Mutations in a helical minibinder against a CubicO group peptidase

The binder covers a mostly helical surface of the CubicO group peptidase (beta-lactamase class C family) from Hyphomicrobiales, where hydrophobic side chains lie among acidic and basic ones. All structures and binding outcomes here are computed predictions, not measurements.

Target sequence: MTDLLDGQVSLSLGGDAFTLAPTLGAAMALCRAHQSFGALIDKLEAYDLPAAIDVTRAGIGLPAPGDLDARVYAAGVMNIAPDLIRFVILLANGGRSPKAEAEDKPGSRPFDA

Starting binder, 73 residues: DDEEAEILVEQMRFLAEAMDDDFLRWLVAFFVDLVREVRRSNSRRARRRYRRWRRIMRRIFRLYARRYRRRRR

Predicted structure:
């Protein structure tokens, strides 16, 4: 219900759907720019627009729309921050989705590694 | 005292059910296991990991709670 595909996050920006893929490249780019996933989550919780744009761009991974910055701003950081934090947590968990584990054993530990 | 952890678990469980969100359900289970690990081992590493995730869980709760309230009329 919340995700279309295992290990991906769907993000709506102004009615257009984008898929955030938790790739190693995205993880490296975001940690390089923001020092750690923890620091990045702190920025997203504080509704830091540049951080929100960085996460969105990294998650799309392909050439992003030329107006991505404007789309993220118009969508509202407060509205999309939960989706962005979900994506960062997937990155921190090595790209593994909790969905498959929830279906098999509710309460399993996908972050055990 | 673990009162903070119990309150946060209750809050997150409520929200996971209210939103029917498997990600939140998984987070609750993960955090409960961290609390149990601290009670069992009480190592510096376990306590540090627990404090870090307690902070993260509060942040996630705030954001998802706001989303839940906005989705309701």
């Amino acid at each position: 219900m919340t995700d279309l595909l295992d290990g991906q996050v769907s993000l709506s920006l102004g009615g257009d759907a984008f898929t955030l893929a938790p790739t190693l490249g995205a993880a490296m780019a975001l940690c390089r720019a923001h020092q750690s996933f923890g620091a990045l989550i702190d920025k997203l919780e504080a509704y830091d627009l540049p951080a929100a744009i960085d996460v969105t761009r990294a998650g799309i991974g392909l050439p992003a729309p030329g107006d991505l910055d404007a789309r993220v701003y118009a969508a509202g950081v407060m509205n999309i921050a939960p989706d962005l934090i979900r994506f960062v947590i997937l990155l921190a968990n090595g790209g593994r989705s909790p969905k498959a584990e929830a279906e098999d054993k509710p309460g399993s530990r996908p972050f055990d590694a | 005292d673990d009162e903070e952890a119990e309150i946060l678990v209750e809050q997150m469980r409520f929200l996971a059910e209210a939103m029917d969100d498997d990600f939140l359900r998984w987070l609750v289970a993960f955090f409960v296991d961290l609390v149990r690990e601290v009670r069992r081992s009480n190592s510096r590493r376990a306590r540090r990991r627990y404090r870090r995730w307690r902070r993260i869980m509060r942040r996630i709760f705030r954001l998802y709670a706001r989303r839940y309230r906005r989705r309701r009329r």

At the start, binder helix 3 lays I60 against target I85 and I89, and L63 against target Y47, A81, P82 and I85. Its arginines form salt bridges with target D42, E45 and D83. From helix 2, binder F23 meets target R86 and I89.

Mutant 1. The way I see it, I56->Y with R59->A is a large predicted gain for binding. In helix 3, I56 has no stable contact, whereas Y56 reaches target F37, G38, I41 and I89. A59 gives up the salt bridge to target D42 but stays against E45. The binder shifts, bringing its W53 onto target A92. The aromatic ring plausibly fills a hydrophobic patch while alanine allows a closer approach, though their effects cannot be separated. Both mutations are carried forward.

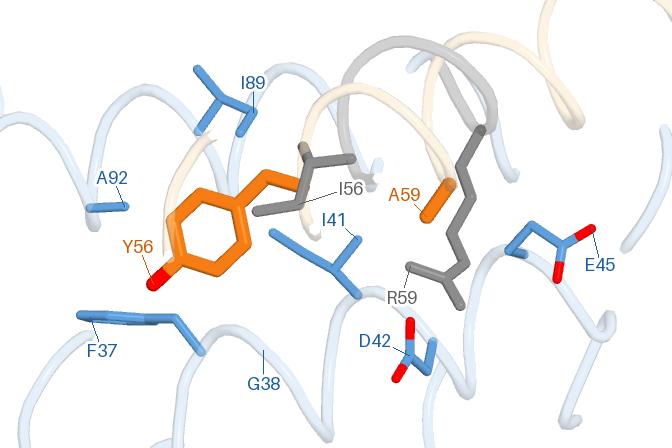
I56->Y and R59->A, with old side chains gray, new ones orange, and target residues including F37, I41, D42 and E45 blue. Throughout, dashed lines are the polar contacts of just the one model drawn; a bond that most other predictions lack is treated as absent in the text.

Mutant 2. With R13->K and A59->Y, predicted binding is far worse than that of the best design so far. R13 in helix 1 has no lasting target contact, while A59 rests against target E45. The mutant cannot be placed reliably on the target, perhaps because tyrosine needs more room than position 59 offers.

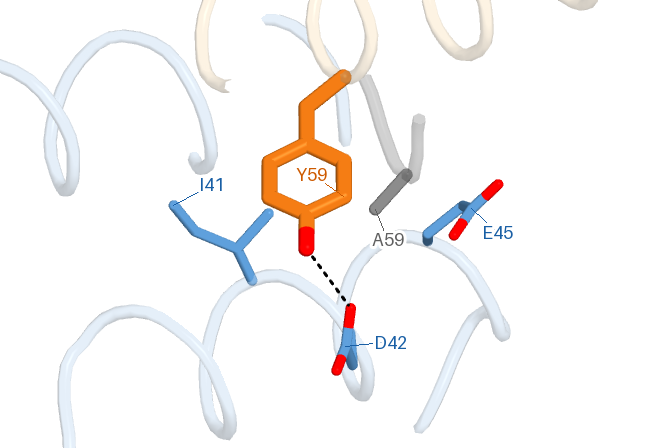
A59->Y beside target I41, D42 and E45.

Mutant 3. The binder is modified through F23->R and R55->K, and its predicted affinity falls sharply. Beforehand, F23 lies against target L4, R86 and I89, and R55 in helix 3 touches target G38 and pairs with D42. No dependable complex emerges afterward. Lysine keeps the charge at 55, so the likelier cause is replacing a nonpolar ring with a positive charge beside target R86.

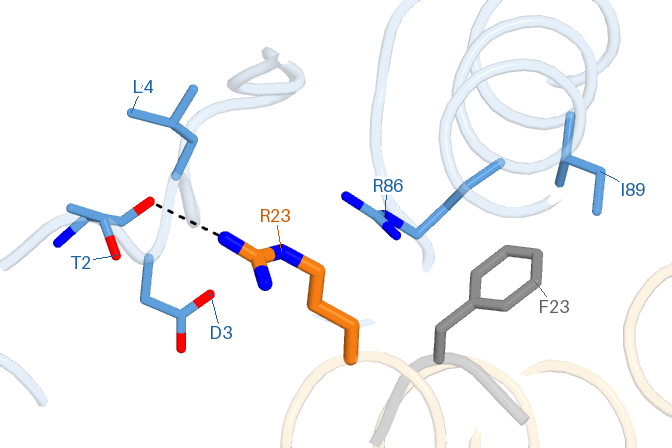
F23->R with target L4, R86 and I89.

Mutant 4. I read V28->H with Y56->R as a large loss for predicted binding. Position 28 in helix 2 makes no regular contact in either form. R56 keeps target G38 and gains a salt bridge to D42, but leaves F37, I41 and I89. The binder moves, and its W53 loses target I89 and A92. New ion pairs apparently do not repay the lost hydrophobic packing.

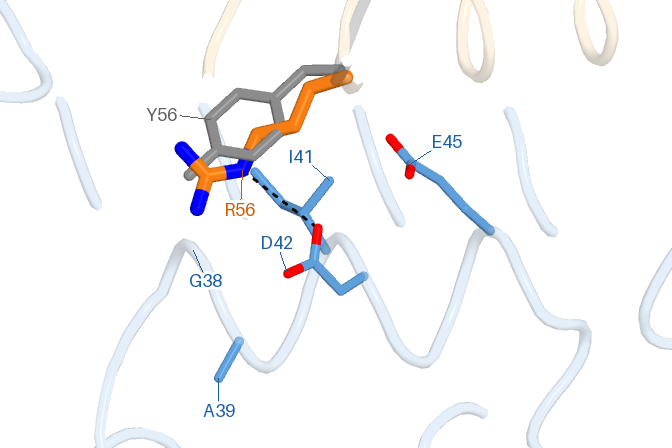
Y56->R near target G38, I41 and D42, with the old binder laid onto the new pose.

Mutant 5. Modelled binding for A46->V with Y64->F is better than that of the best design so far. Both sit in helix 3, where position 46 has no steady partner before or after. F64 stays against target P82 and R86 but loses the hydrogen bond to the P82 backbone, which thus seems dispensable. Binder L63 also loses target I85, and the contacts do not explain the gain. Both mutations are kept.

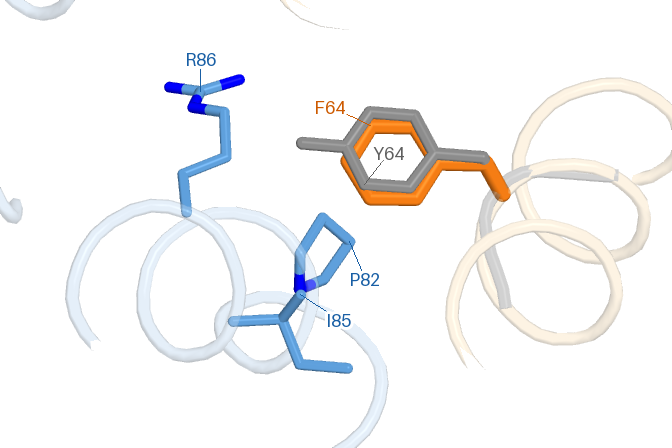
Y64->F beside target P82, I85 and R86.

Mutant 6. With the binder changed through F23->R and R70->Q, its expected affinity drops steeply, and no credible bound arrangement remains. R70, late in helix 3, only grazes target M78 and N79, whereas F23 is seated against target L4, R86 and I89. This second large loss involving R23 points toward the missing ring, although neither mutant isolates it.

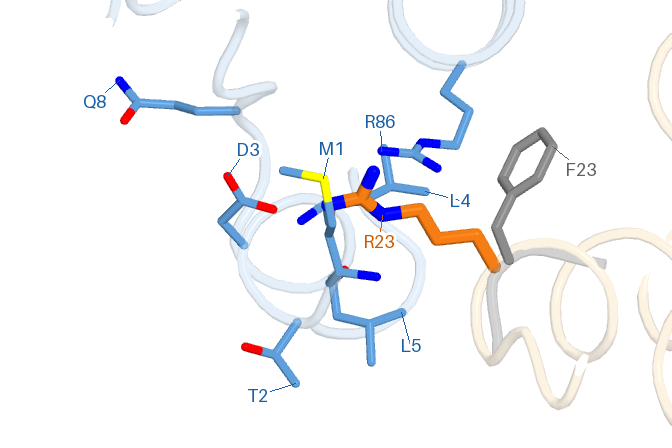
F23->R near target L4, L5 and R86, with the mutant laid onto the earlier design's pose.

Mutant 7. As I see it, R36->E with R66->A is a predicted loss for binding. Position 36 in helix 2 has no stable contact either way. R66 in helix 3 forms a salt bridge to target E45 and hydrogen bonds to the E45 backbone and Y47, while A66 merely brushes Y47. The binder shifts, its Y56 leaves target F37, and its R67 approaches the like-charged target R86. Any of these changes could contribute.

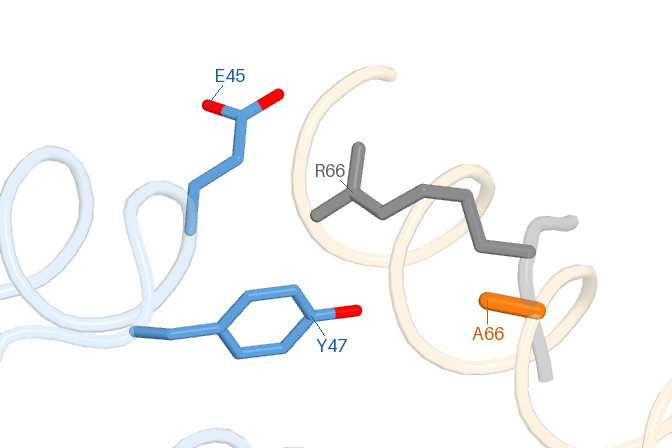
R66->A with target E45 and Y47.

Mutant 8. For D22->P with A29->D, computed binding is worse than that of the best design so far. In helix 2, P22 trades a faint touch on target L5 for packing against M1, and position 29 remains without a steady partner. Binder R45 gains a salt bridge to target D112. These contacts do not explain the loss, though aspartate within a helix may destabilize it.

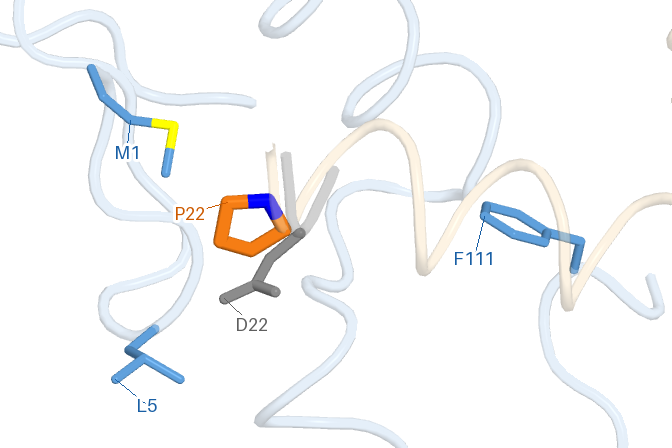
D22->P near target M1, L5 and F111.

Mutant 9. The binder takes on Y56->E and R66->Y, and its predicted affinity falls a long way. The mutations remove the ring lying on target F37, G38, I41 and I89 and the arginine bonded to target E45 and Y47. The mutant's placement is too uncertain to assign contacts. Glutamate probably suits neither the hydrophobic patch nor nearby target D42.

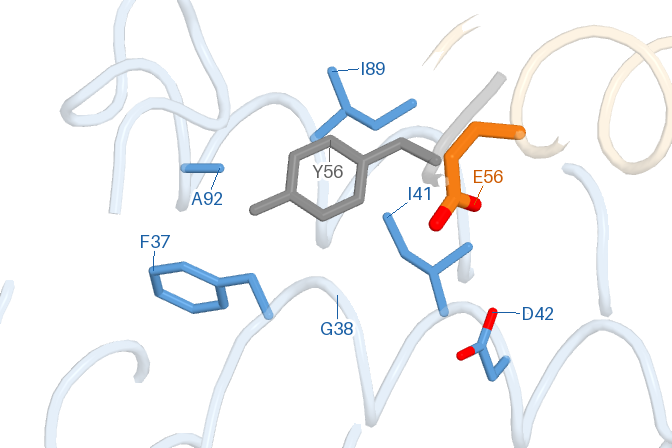
Y56->E among target F37, I41, D42 and I89.

Mutant 10. In my reading, F23->A with A59->Y is a large predicted loss, leaving no trustworthy binding position. Alanine removes the ring that covers target L4, R86 and I89, while tyrosine adds bulk against target E45. A gap at one site, crowding at the other, or both could be responsible.

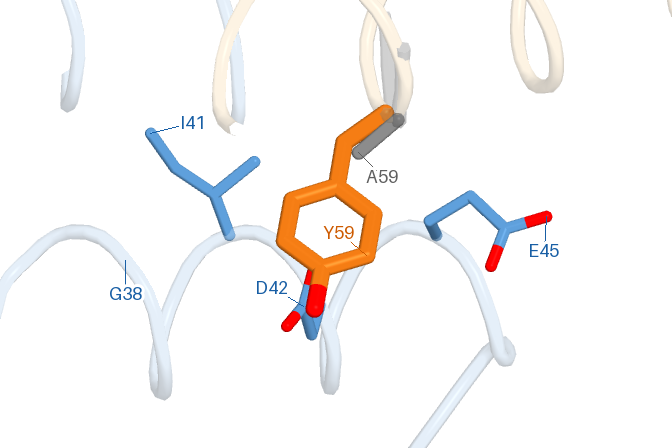
A59->Y near target I41, D42 and E45, with the mutant laid onto the earlier design's pose.

Mutant 11. Predicted binding for Y56->F with I60->L is far worse than that of the best design so far. Y56 lies on the patch around target F37 and I41, and I60 on target I85 and I89. Although both replacements are conservative, no convincing complex results. The tyrosine hydroxyl may matter, or leucine's different branching may fit poorly; the contacts do not settle which.

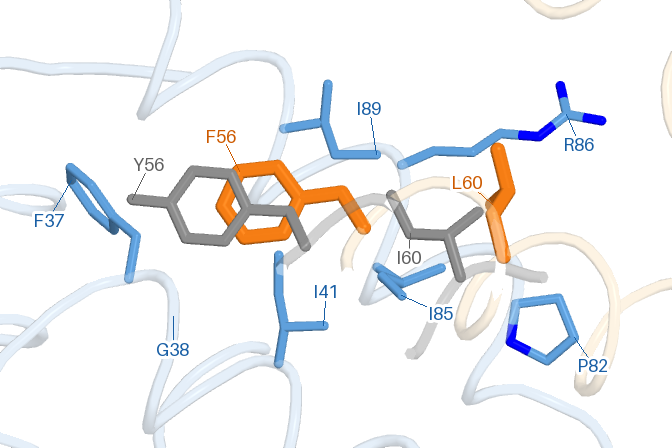
Y56->F and I60->L with target F37, I41, I85 and I89.

Mutant 12. The binder is altered through F30->S and R55->K, and its modelled affinity falls. F30 in helix 2 skims target N93, whereas S30, in a shifted binder, meets target P110 and F111. K55 keeps the salt bridge to target D42 but loses G38. Binder F23, W53 and Y56 lose target L4, N93 and F37, respectively, which may outweigh the new contacts near the target's C-terminus.

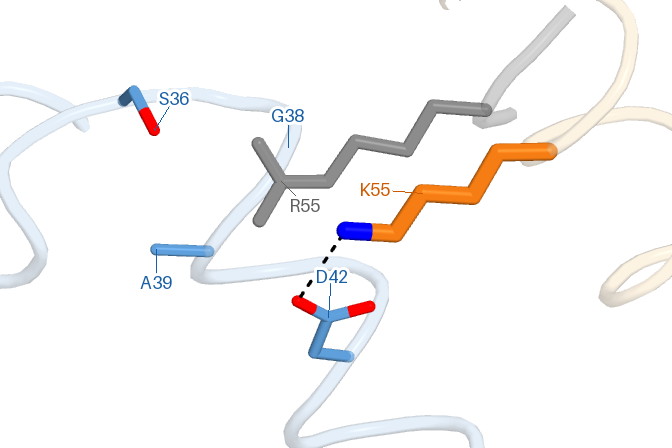
R55->K beside target G38, A39 and D42.

Mutant 13. I take F23->I with R70->P to be a large loss for predicted binding. F23 is packed against target L4, R86 and I89, while R70 lightly touches target M78 and N79; the mutant has no reliable placement. Isoleucine may fail to reproduce the ring's flat surface, and proline may disrupt the end of helix 3.

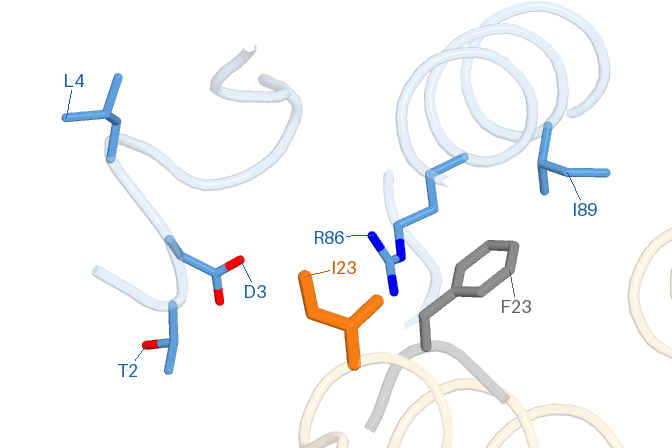
F23->I with target L4, R86 and I89.

Mutant 14. With I60->A and R66->A, expected binding is better than that of the best design so far. A60 retains only a light touch on target I85 and I89, and A66 gives up the bonds to target E45 and Y47. The binder resettles: its L27 reaches target I89, its L63 regains target I85, and its R55 hydrogen bonds to the target G38 backbone. Because R66->A accompanies a loss in mutant 7, the smaller residue at 60 plausibly permits the better fit, though it is not tested alone. Both mutations are carried forward.

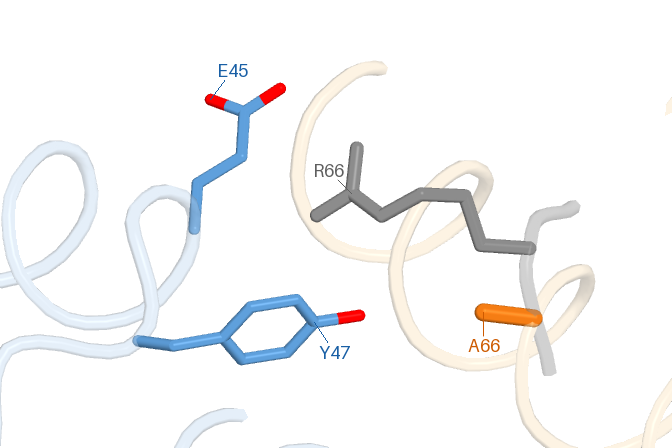
R66->A beside target E45 and Y47.

Mutant 15. The binder is modified through D2->E and R36->E, and its predicted affinity holds about steady. Neither position, in helices 1 and 2 respectively, engages the target consistently before or after, which probably explains the tolerance. The mutations are not kept.

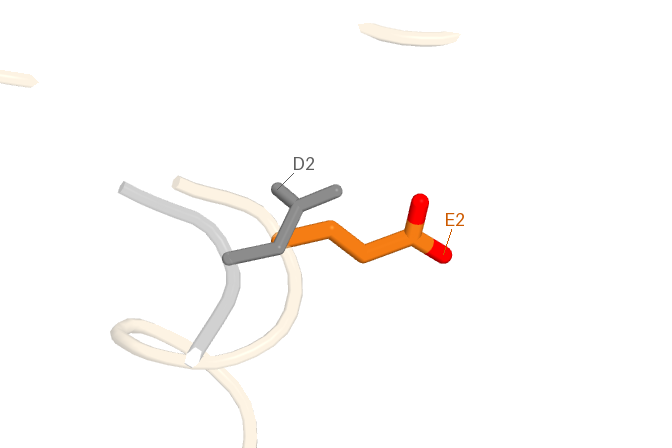
D2->E, with no target residue close enough to be drawn.

Mutant 16. The way I see it, F23->Y with A59->L is a large predicted loss for binding. F23 rests on target R86 and I89, and A59 on target E45, but the mutant cannot be positioned with confidence. Both side chains grow, so either an added hydroxyl at 23 or extra bulk at 59 may obstruct a close fit.

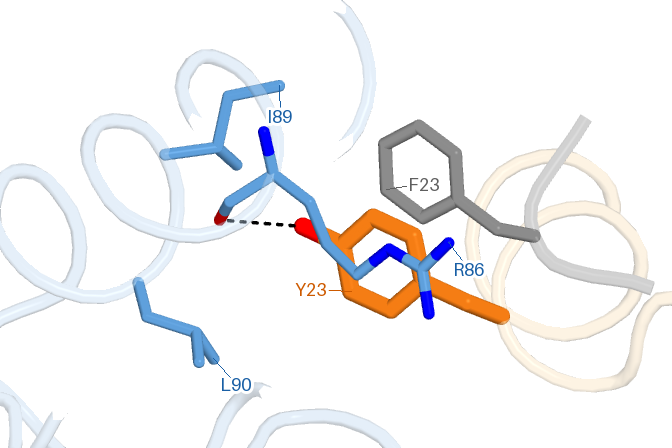
F23->Y near target R86, I89 and L90.

Mutant 17. Computed binding for I7->R with Y56->I is worse than that of the best design so far. Position 7 in helix 1 has no stable contact in either form. I56 keeps target I41 but exchanges F37 for I89. Binder W26 loses its hydrogen bond to target E101, and binder R67 nears the positive target R86. Isoleucine seems to replace the ring's packing only in part.

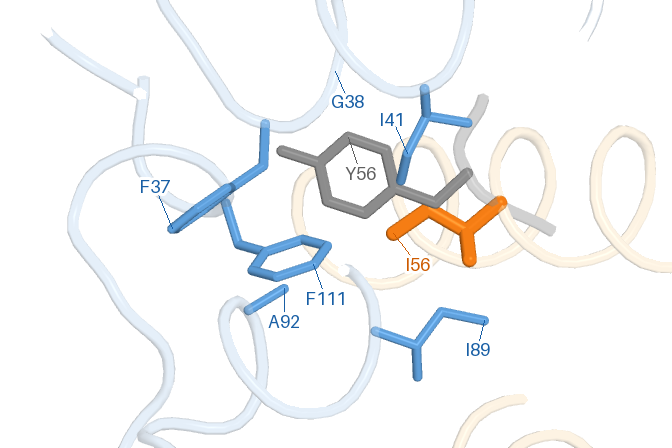
Y56->I among target F37, I41 and I89.

The best design overall is mutant 14, which carries A46->V, I56->Y, R59->A, I60->A, Y64->F and R66->A. It is predicted to bind far better than the starting binder, and its interface is modelled with confidence.

Final sequence: DDEEAEILVEQMRFLAEAMDDDFLRWLVAFFVDLVREVRRSNSRRVRRRYRRWRRYMRAAFRLFAARYRRRRR

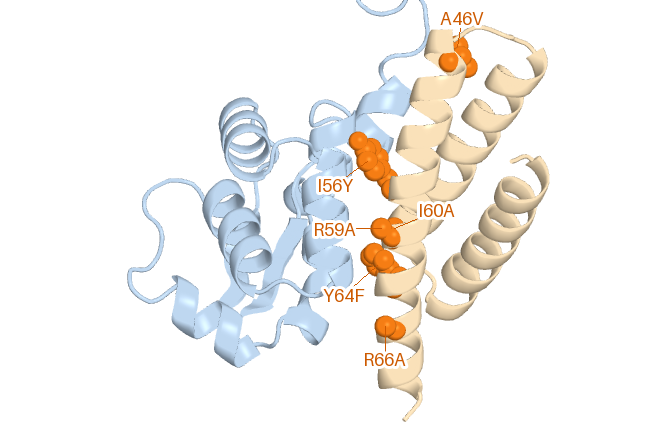
The whole final complex, with the target pale blue, the binder pale orange, and side chains that differ from the start as orange spheres.

The predictions favor a binder that covers the target's hydrophobic residues with aromatic and aliphatic side chains. Binder Y56 lies on target F37 and I41, while binder F23, W26, L27 and W53 gather around target I89, and binder L63 and F64 cover target P82. Alanines at binder positions 59 and 60 appear to let these groups settle. Around them, binder R55, R62 and R67 pair with target D42, E45 and D83, respectively, whereas the polar bonds of binder Y64 and R66 can be given up in the combinations kept here.

The predictions disfavor replacing binder F23, even with tyrosine, enlarging A59, or exchanging Y56, particularly for a charged residue. Because every mutant carries two mutations, these preferences are inferences from recurring patterns. Overall, they favor preserving close nonpolar packing over adding salt bridges at its expense.